The target is an ASCH domain protein from Actinomycetes: MRIDASVPLAWSFGDSPALADELLELTLRGEKTAMASALWEFEIDGDPLPQPGELAIVLDGAGAPRALIRTTEVEIVPFEDVSPEHAALEGEGDRSLDYWRAEHERAWRGSLEHTPYDFDTKMPVVCERFELLSPLSC

The starting design is a 72-residue minibinder: GKISKKRALEVYEEYLDEVIKAVENSKKKRYDKSTDKEDIEDILVEKISDNIVIVIFHFKDGSMLSLKIDLR

In silico complex, binder last:
Amino acid sequence: MRIDASVPLAWSFGDSPALADELLELTLRGEKTAMASALWEFEIDGDPLPQPGELAIVLDGAGAPRALIRTTEVEIVPFEDVSPEHAALEGEGDRSLDYWRAEHERAWRGSLEHTPYDFDTKMPVVCERFELLSPLSC
Amino acid sequence: GKISKKRALEVYEEYLDEVIKAVENSKKKRYDKSTDKEDIEDILVEKISDNIVIVIFHFKDGSMLSLKIDLR
Repeated sequence: MRIDASVPLAWSFGDSPALADELLELTLRGEKTAMASALWEFEIDGDPLPQPGELAIVLDGAGAPRALIRTTEVEIVPFEDVSPEHAALEGEGDRSLDYWRAEHERAWRGSLEHTPYDFDTKMPVVCERFELLSPLSC
Repeated sequence: GKISKKRALEVYEEYLDEVIKAVENSKKKRYDKSTDKEDIEDILVEKISDNIVIVIFHFKDGSMLSLKIDLR
């Protein structure tokens, strides 16, 4: 028997409690299996980049742990090069690339405000695919 | 099978040195570095494959610690 102890990464999706709840529900239903982050946010926060095989905990809008996921793929591409396939896997709206672009531009213009960075269609985006290992009922 | 919450706590105590190392080596912000079992509020146990069980300890201060148990 081998034991590996760690302090897990934990976060909520989106930029509001309501959106966090919505995107979590998509994840729990298997409709959301990808996410995207601005590379610059990792730099600003001092967080390590995600790697395939890593476990993470998804929180609901109230901060309660609700899902255990495992990262399966990580790719960094410019915003303008994010694929329609990736956008569909994120499960948002009508699952179109246009919806994905509009929503993420709006969100990143907000989150990058008061940082040294500005939204740019060439900005590096960290695209992750993941699998749901288990719901959590904490 | 499934590891009970009682068994999970026994494993936590048995491997306390590894727990302490994980907390001390973590770059994540924690409210405190307590590893006292009395500060555990809840234990979540999930078998994710034939040989792999994940145990999540949820502490009263909101922090969490995971044990990945390889039964092989």

The site centres on the target's N-terminal strand. The binder's third strand lies alongside it, making backbone hydrogen bonds to target Met1, Arg2, Asp4 and Ser6, while the binder's first helix and the following loop cover side chains from target Met1 to Leu9. The binder's sheet also rests on a hydrophobic patch that includes target Leu55, Ile57, Leu68, Leu133 and Leu136. All structures and binding changes here are computed predictions, not lab measurements. Each trial is compared with the baseline, meaning the best design so far.

What is the verdict on Glu46Gln/Ser66His: tighter, looser or the same? Much looser, by prediction. In the baseline, binder Glu46 hydrogen-bonds to target Ser134, and binder Ser66 bonds to both the backbone and side chain of target Ser6. The variant cannot be placed reliably on the target. A histidine ring may be too bulky for the serine's spot in the strand pairing, but either swap could be responsible.

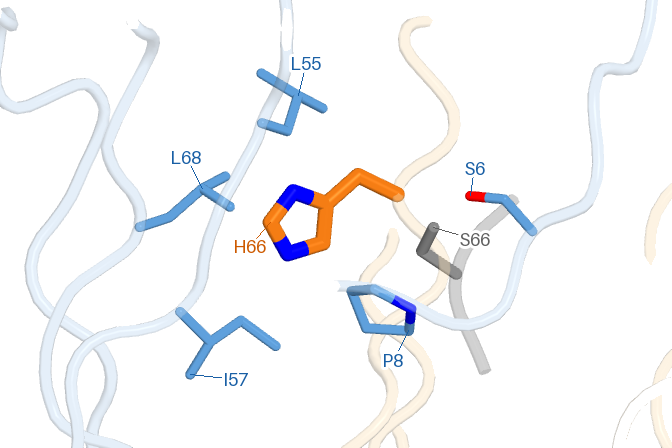
Ser66His is overlaid on the earlier design's pose, with the old side chain in gray, the new one in orange, and target Ser6, Pro8, Leu55, Ile57 and Leu68 in blue. Here and below, any dashes link polar atoms that lie close in one sampled model; some don't hold up in repeat predictions, and the text doesn't count them.

Suppose Arg30Tyr/Asp70Tyr is introduced. Is binding predicted to drop? Yes, it is. Binder Arg30 sits in a loop with no lasting target contact, while binder Asp70 pairs its backbone with target Arg2. With both tyrosines present, no trustworthy bound arrangement emerges. Losing a negative charge near that arginine is one possible cause, though the contacts do not settle it.

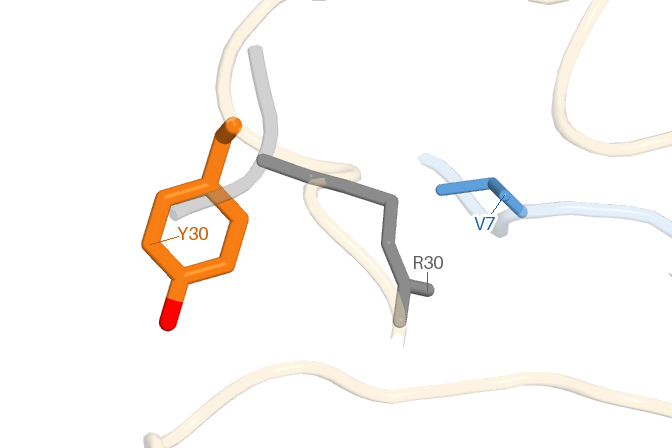
Arg30Tyr is overlaid on the earlier design's pose, near target Val7.

What does Lys2Ile/Lys68Glu do to target engagement? It is predicted to strengthen it, and both swaps enter the baseline. Binder position 2 stays off the interface. Position 68, on the third strand, keeps its backbone bond to target Asp4, and the glutamate adds a salt bridge to target Arg70. That attraction plausibly outweighs the nearby like charge of Asp4, although the two swaps are not tested apart.

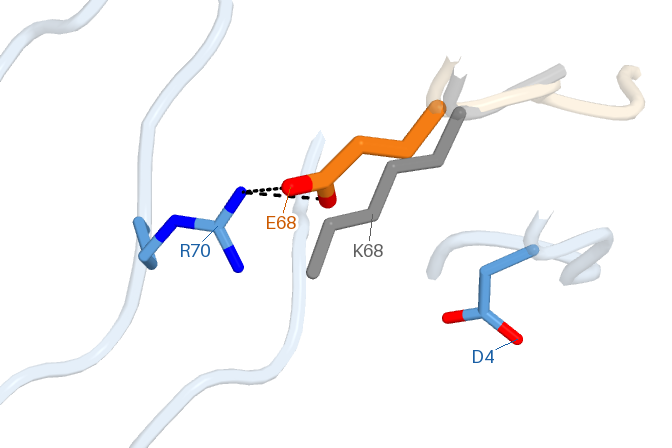
Lys68Glu is shown with target Asp4 and Arg70.

Is there a binding penalty from Lys28Tyr? None is predicted, and no bonus either, so the baseline stands. Tyrosine rests against target Leu9 just as lysine does from this binder loop. Next door, binder Lys27 gains a salt bridge to target Glu54 and a hydrogen bond to the backbone of target Leu49, with no apparent benefit.

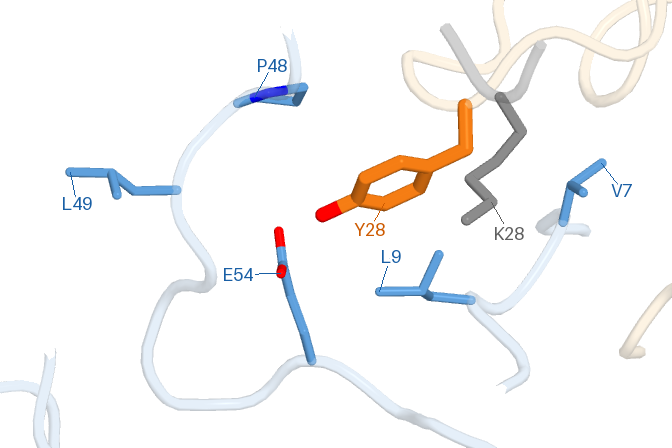
Lys28Tyr is shown among target Val7, Leu9, Pro48, Leu49 and Glu54.

Can we make Glu68Val without losing binding? No, binding is expected to fall sharply. Valine cannot form the salt bridge to target Arg70, and the variant finds no dependable position on the target. Since the starting lysine docks without that bridge, something more is probably involved, perhaps a poor fit for a short, branched, nonpolar side chain between charged neighbours.

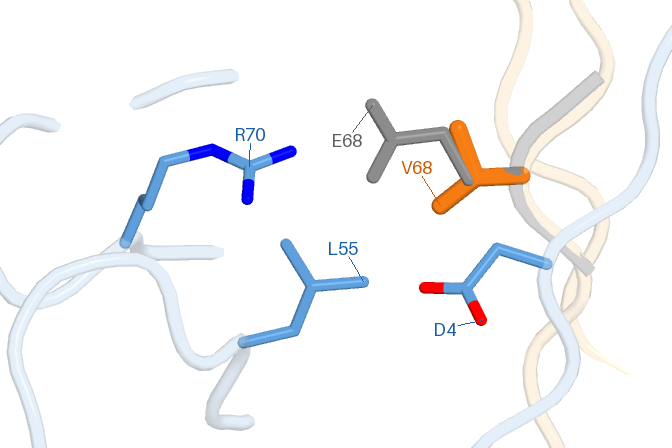
Glu68Val is overlaid on the earlier design's pose, with target Asp4, Leu55 and Arg70.

Is binding tighter, looser or unchanged with Val19Ser? The prediction is far looser. Binder Val19, in the first helix, only grazes target Ala5, yet with serine there the bound arrangement becomes uncertain. So light a contact hardly explains the loss. The valine may instead help hold the binder's own hydrophobic core together.

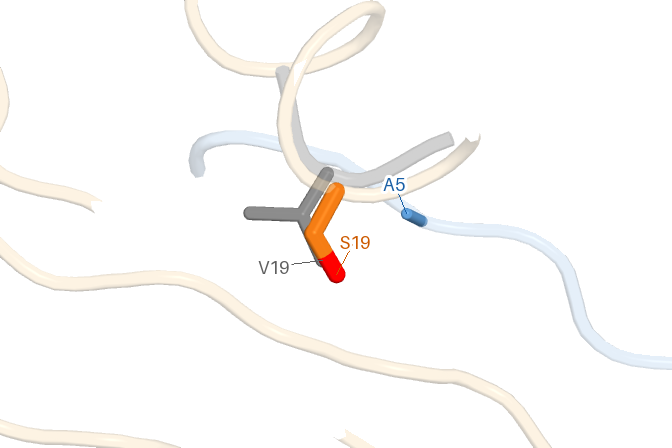
Val19Ser is shown near target Ala5.

If Glu46Met/Leu65Phe goes in, does predicted binding fall? Yes, it falls. On the binder's first strand, Met46 gives up the hydrogen bond to target Ser134 and adds contact with target Leu68. On the third strand, Phe65 presses on target Val7, where leucine only brushes Ser6, Val7 and Pro8. Binder Tyr15 also loses touch with target Met1. The added hydrophobic contact does not pay, and neither swap can be singled out.

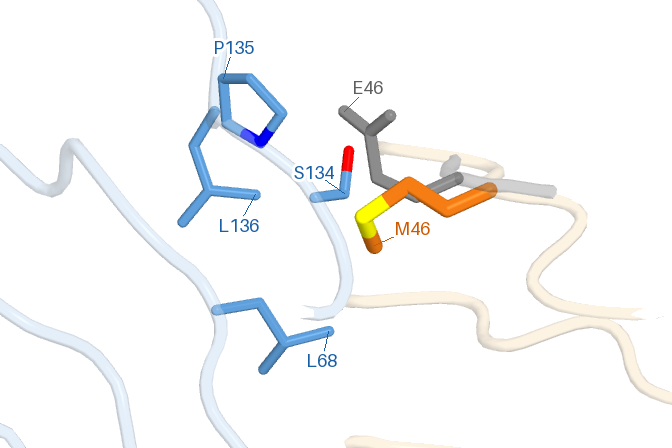
Glu46Met is shown with target Leu68, Ser134, Pro135 and Leu136.

How does Val11Leu/Lys28Tyr affect engagement? The modelled engagement is stronger, and both swaps are carried forward. In the binder's first helix, Leu11 lies against target Ile3, whereas the baseline's valine meets Met1. Binder Tyr28 reaches target Pro48 as well as Leu9, and binder Lys27 again bridges to target Glu54. Because Lys28Tyr alone is neutral on this same baseline, the gain seems to need the longer leucine, either by itself or together with the tyrosine.

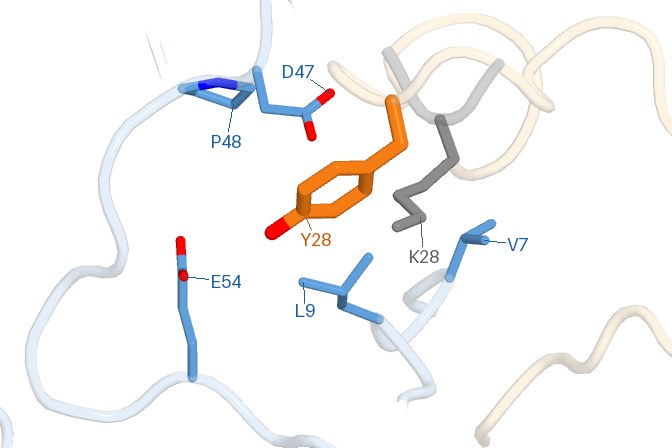
Lys28Tyr is shown with target Val7, Leu9, Asp47, Pro48 and Glu54.

Does Asp32Pro/Ser66Thr carry a penalty? No, it brings a predicted bonus and becomes the baseline. Binder Thr66 preserves serine's hydrogen bonds to target Ser6 and its contact with Pro8. Binder Pro32 lightly touches target Val7, where aspartate has no stable partner. Nearby, binder Tyr31 settles on Val7, and binder Tyr28 gains contact with target Pro8 and a hydrogen bond to Glu54. Proline may steady the loop and threonine suits a strand, so either could contribute.

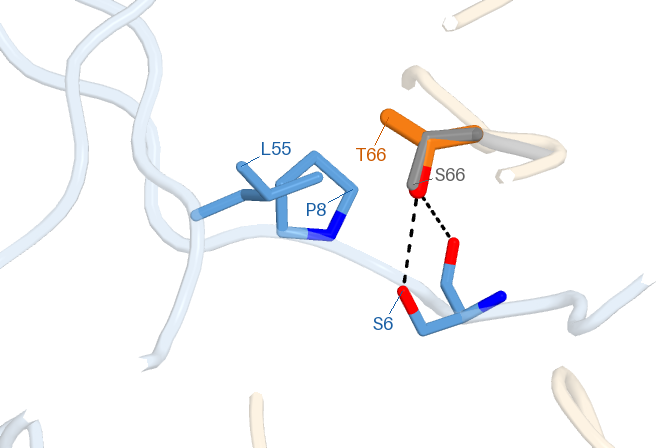
Ser66Thr is shown with target Ser6, Pro8 and Leu55.

Is Tyr15Val/Glu46Lys safe for binding? Yes, binding is expected to hold about steady, which leaves the baseline as it is. Binder Val15 still meets target Ile3, as the tyrosine does. Binder Lys46 lies along target Ser134 and Leu136 without glutamate's hydrogen bond, and binder His58 loses contact with target Pro65. Unless the swaps offset each other, neither the aromatic ring nor that hydrogen bond looks essential.

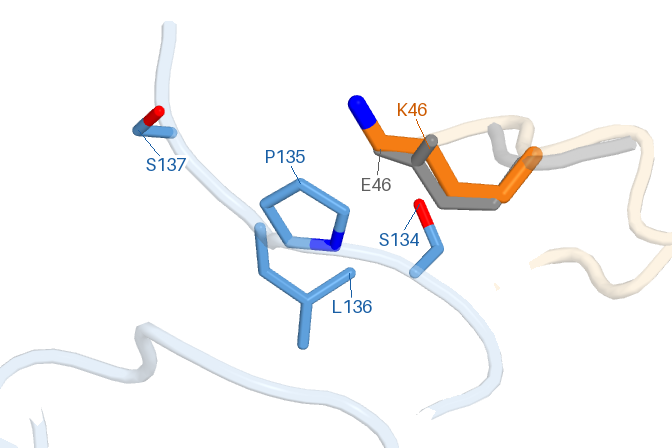
Glu46Lys is shown beside target Ser134, Pro135, Leu136 and Ser137.

Tighter, looser or the same with Leu67His? Far looser, as computed. From the third strand, binder Leu67 nestles against target Ile3 and Ala5, while histidine keeps no consistent contact. The effects spread: binder Leu44 leaves target Leu136, and binder Arg72 loses its backbone bond to target Met1. A new salt bridge from binder Arg30 to target Asp47 does not compensate. A polar ring seems ill suited to this greasy spot.

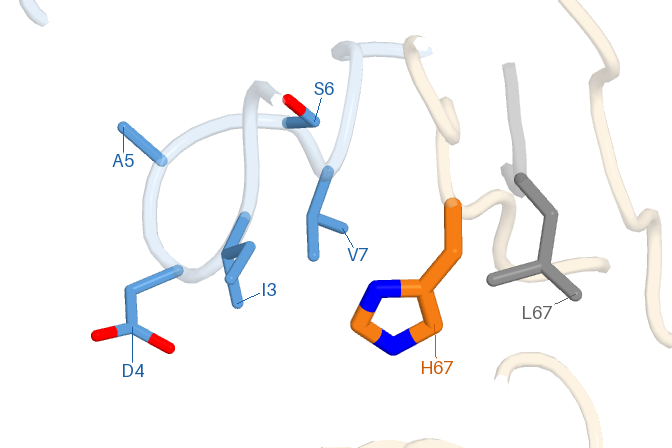
Leu67His is shown along target Ile3 through Val7.

Suppose we introduce Tyr31Lys. Is binding predicted to drop? No, it is predicted to rise, and the swap joins the baseline. Lysine keeps tyrosine's contact with target Val7, but the surrounding loop adjusts. Binder Pro32 now sits firmly on Val7, and binder Tyr28 hydrogen-bonds to the backbone of target Ala10, while binder Lys27 and Tyr28 both release target Glu54. The gain may come from a better-seated loop.

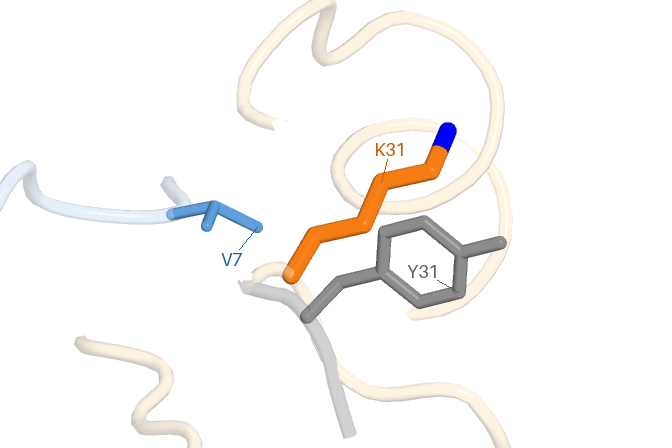
Tyr31Lys is shown with target Val7.

What follows for engagement from Ile48Tyr? It is predicted to weaken. Binder Ile48, on the first strand, leans on target Leu133. Tyrosine keeps that contact and adds a hydrogen bond to target Glu131, so the contacts alone do not explain the decline. A compact aliphatic side chain may simply fit better here.

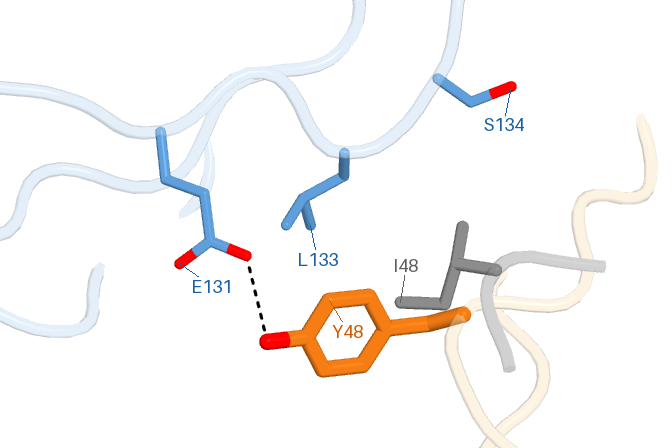
Ile48Tyr is shown with target Glu131, Leu133 and Ser134.

Any penalty from Ala22Glu/Lys31Met? Yes, a penalty is predicted. Binder Met31 touches target Val7 as lysine does. In the binder's helix, Glu22 retains alanine's contact with target Ala5 and extends to Ser6. Crowding a charge against a small nonpolar residue could be costly, but the loop swap may share the blame.

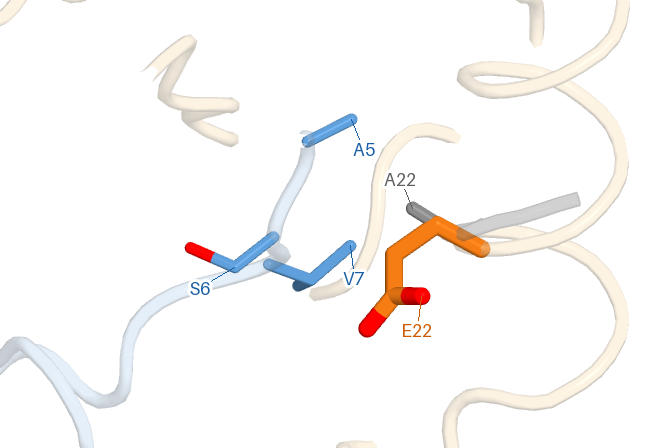
Ala22Glu is shown with target Ala5, Ser6 and Val7.

Can Arg30Gly/Arg72Val go in without costing binding? Yes, predicted binding stays roughly level, and the baseline is unchanged. Binder Arg30 only skims target Ala10 and Asp47, and glycine drops those contacts. At the binder's C-terminus, Val72 has a faint contact with target Met1 in place of arginine's backbone hydrogen bond. Both positions appear peripheral.

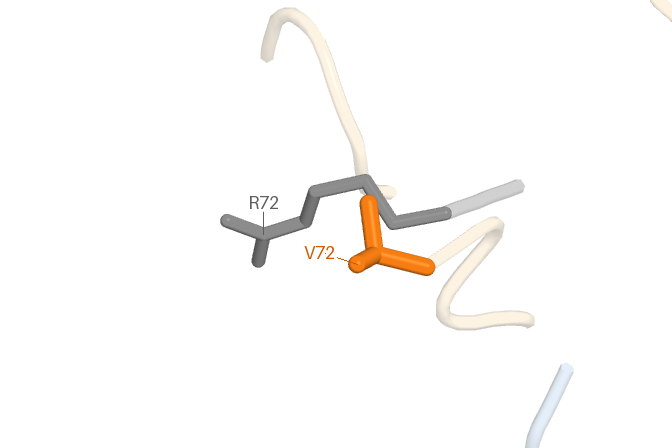
Arg72Val is shown with no target residue close enough to draw.

What is the verdict on Leu65Met/Leu67Phe? Predicted binding is about the same, so neither swap is kept. Binder Met65 makes fuller contact than leucine, lying over target Ala5, Ser6 and Val7, and binder Phe67 maintains the packing against target Ile3 and Ala5. Set beside the histidine result, this suggests that position 67 accepts a ring provided it is hydrophobic.

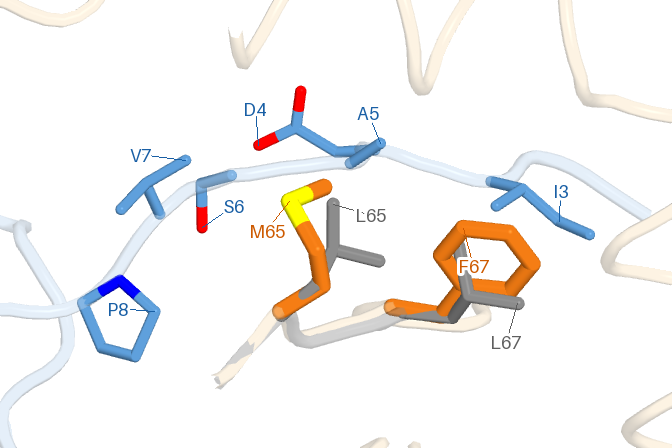
Leu67Phe and Leu65Met are shown along target Ile3 through Pro8.

The best design overall carries Lys2Ile/Val11Leu/Lys28Tyr/Tyr31Lys/Asp32Pro/Ser66Thr/Lys68Glu. It is predicted to bind far better than the start, with a confidently modelled interface.

Its sequence is: GIISKKRALELYEEYLDEVIKAVENSKYKRKPKSTDKEDIEDILVEKISDNIVIVIFHFKDGSMLTLEIDLR

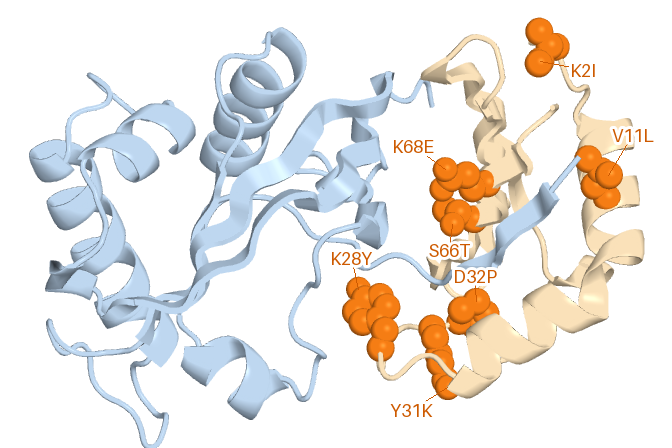
The whole final complex is shown with the target in pale blue, the binder in pale orange, and side chains that differ from the start as orange spheres.

For this target, the predictions favor a binder strand paired with the target's N-terminal strand. On that binder strand they favor a small hydroxyl side chain at 66 for target Ser6, a hydrophobic leucine or phenylalanine at 67 for target Ile3 and Ala5, and glutamate at 68 for target Arg70. Nonpolar support comes from binder Leu11, Val19 and Ala22 in the helix, and from Ile48 and the untested Ile54, Ile56 and Met64 over the target's hydrophobic patch. The favored binder loop combines Tyr28, Lys31 and Pro32 along target Val7 to Ala10.

Binder positions 15, 30, 46, 65 and 72 each tolerate some change, at least in the pairs tried. The predictions argue against polar replacements at 19 and 67, valine at 68 and tyrosine at 48, and, less certainly because they come in pairs, against bulky rings at 66 and 70 or a charge at 22. Extra contacts alone are a poor guide, since several variants gain them and fare no better.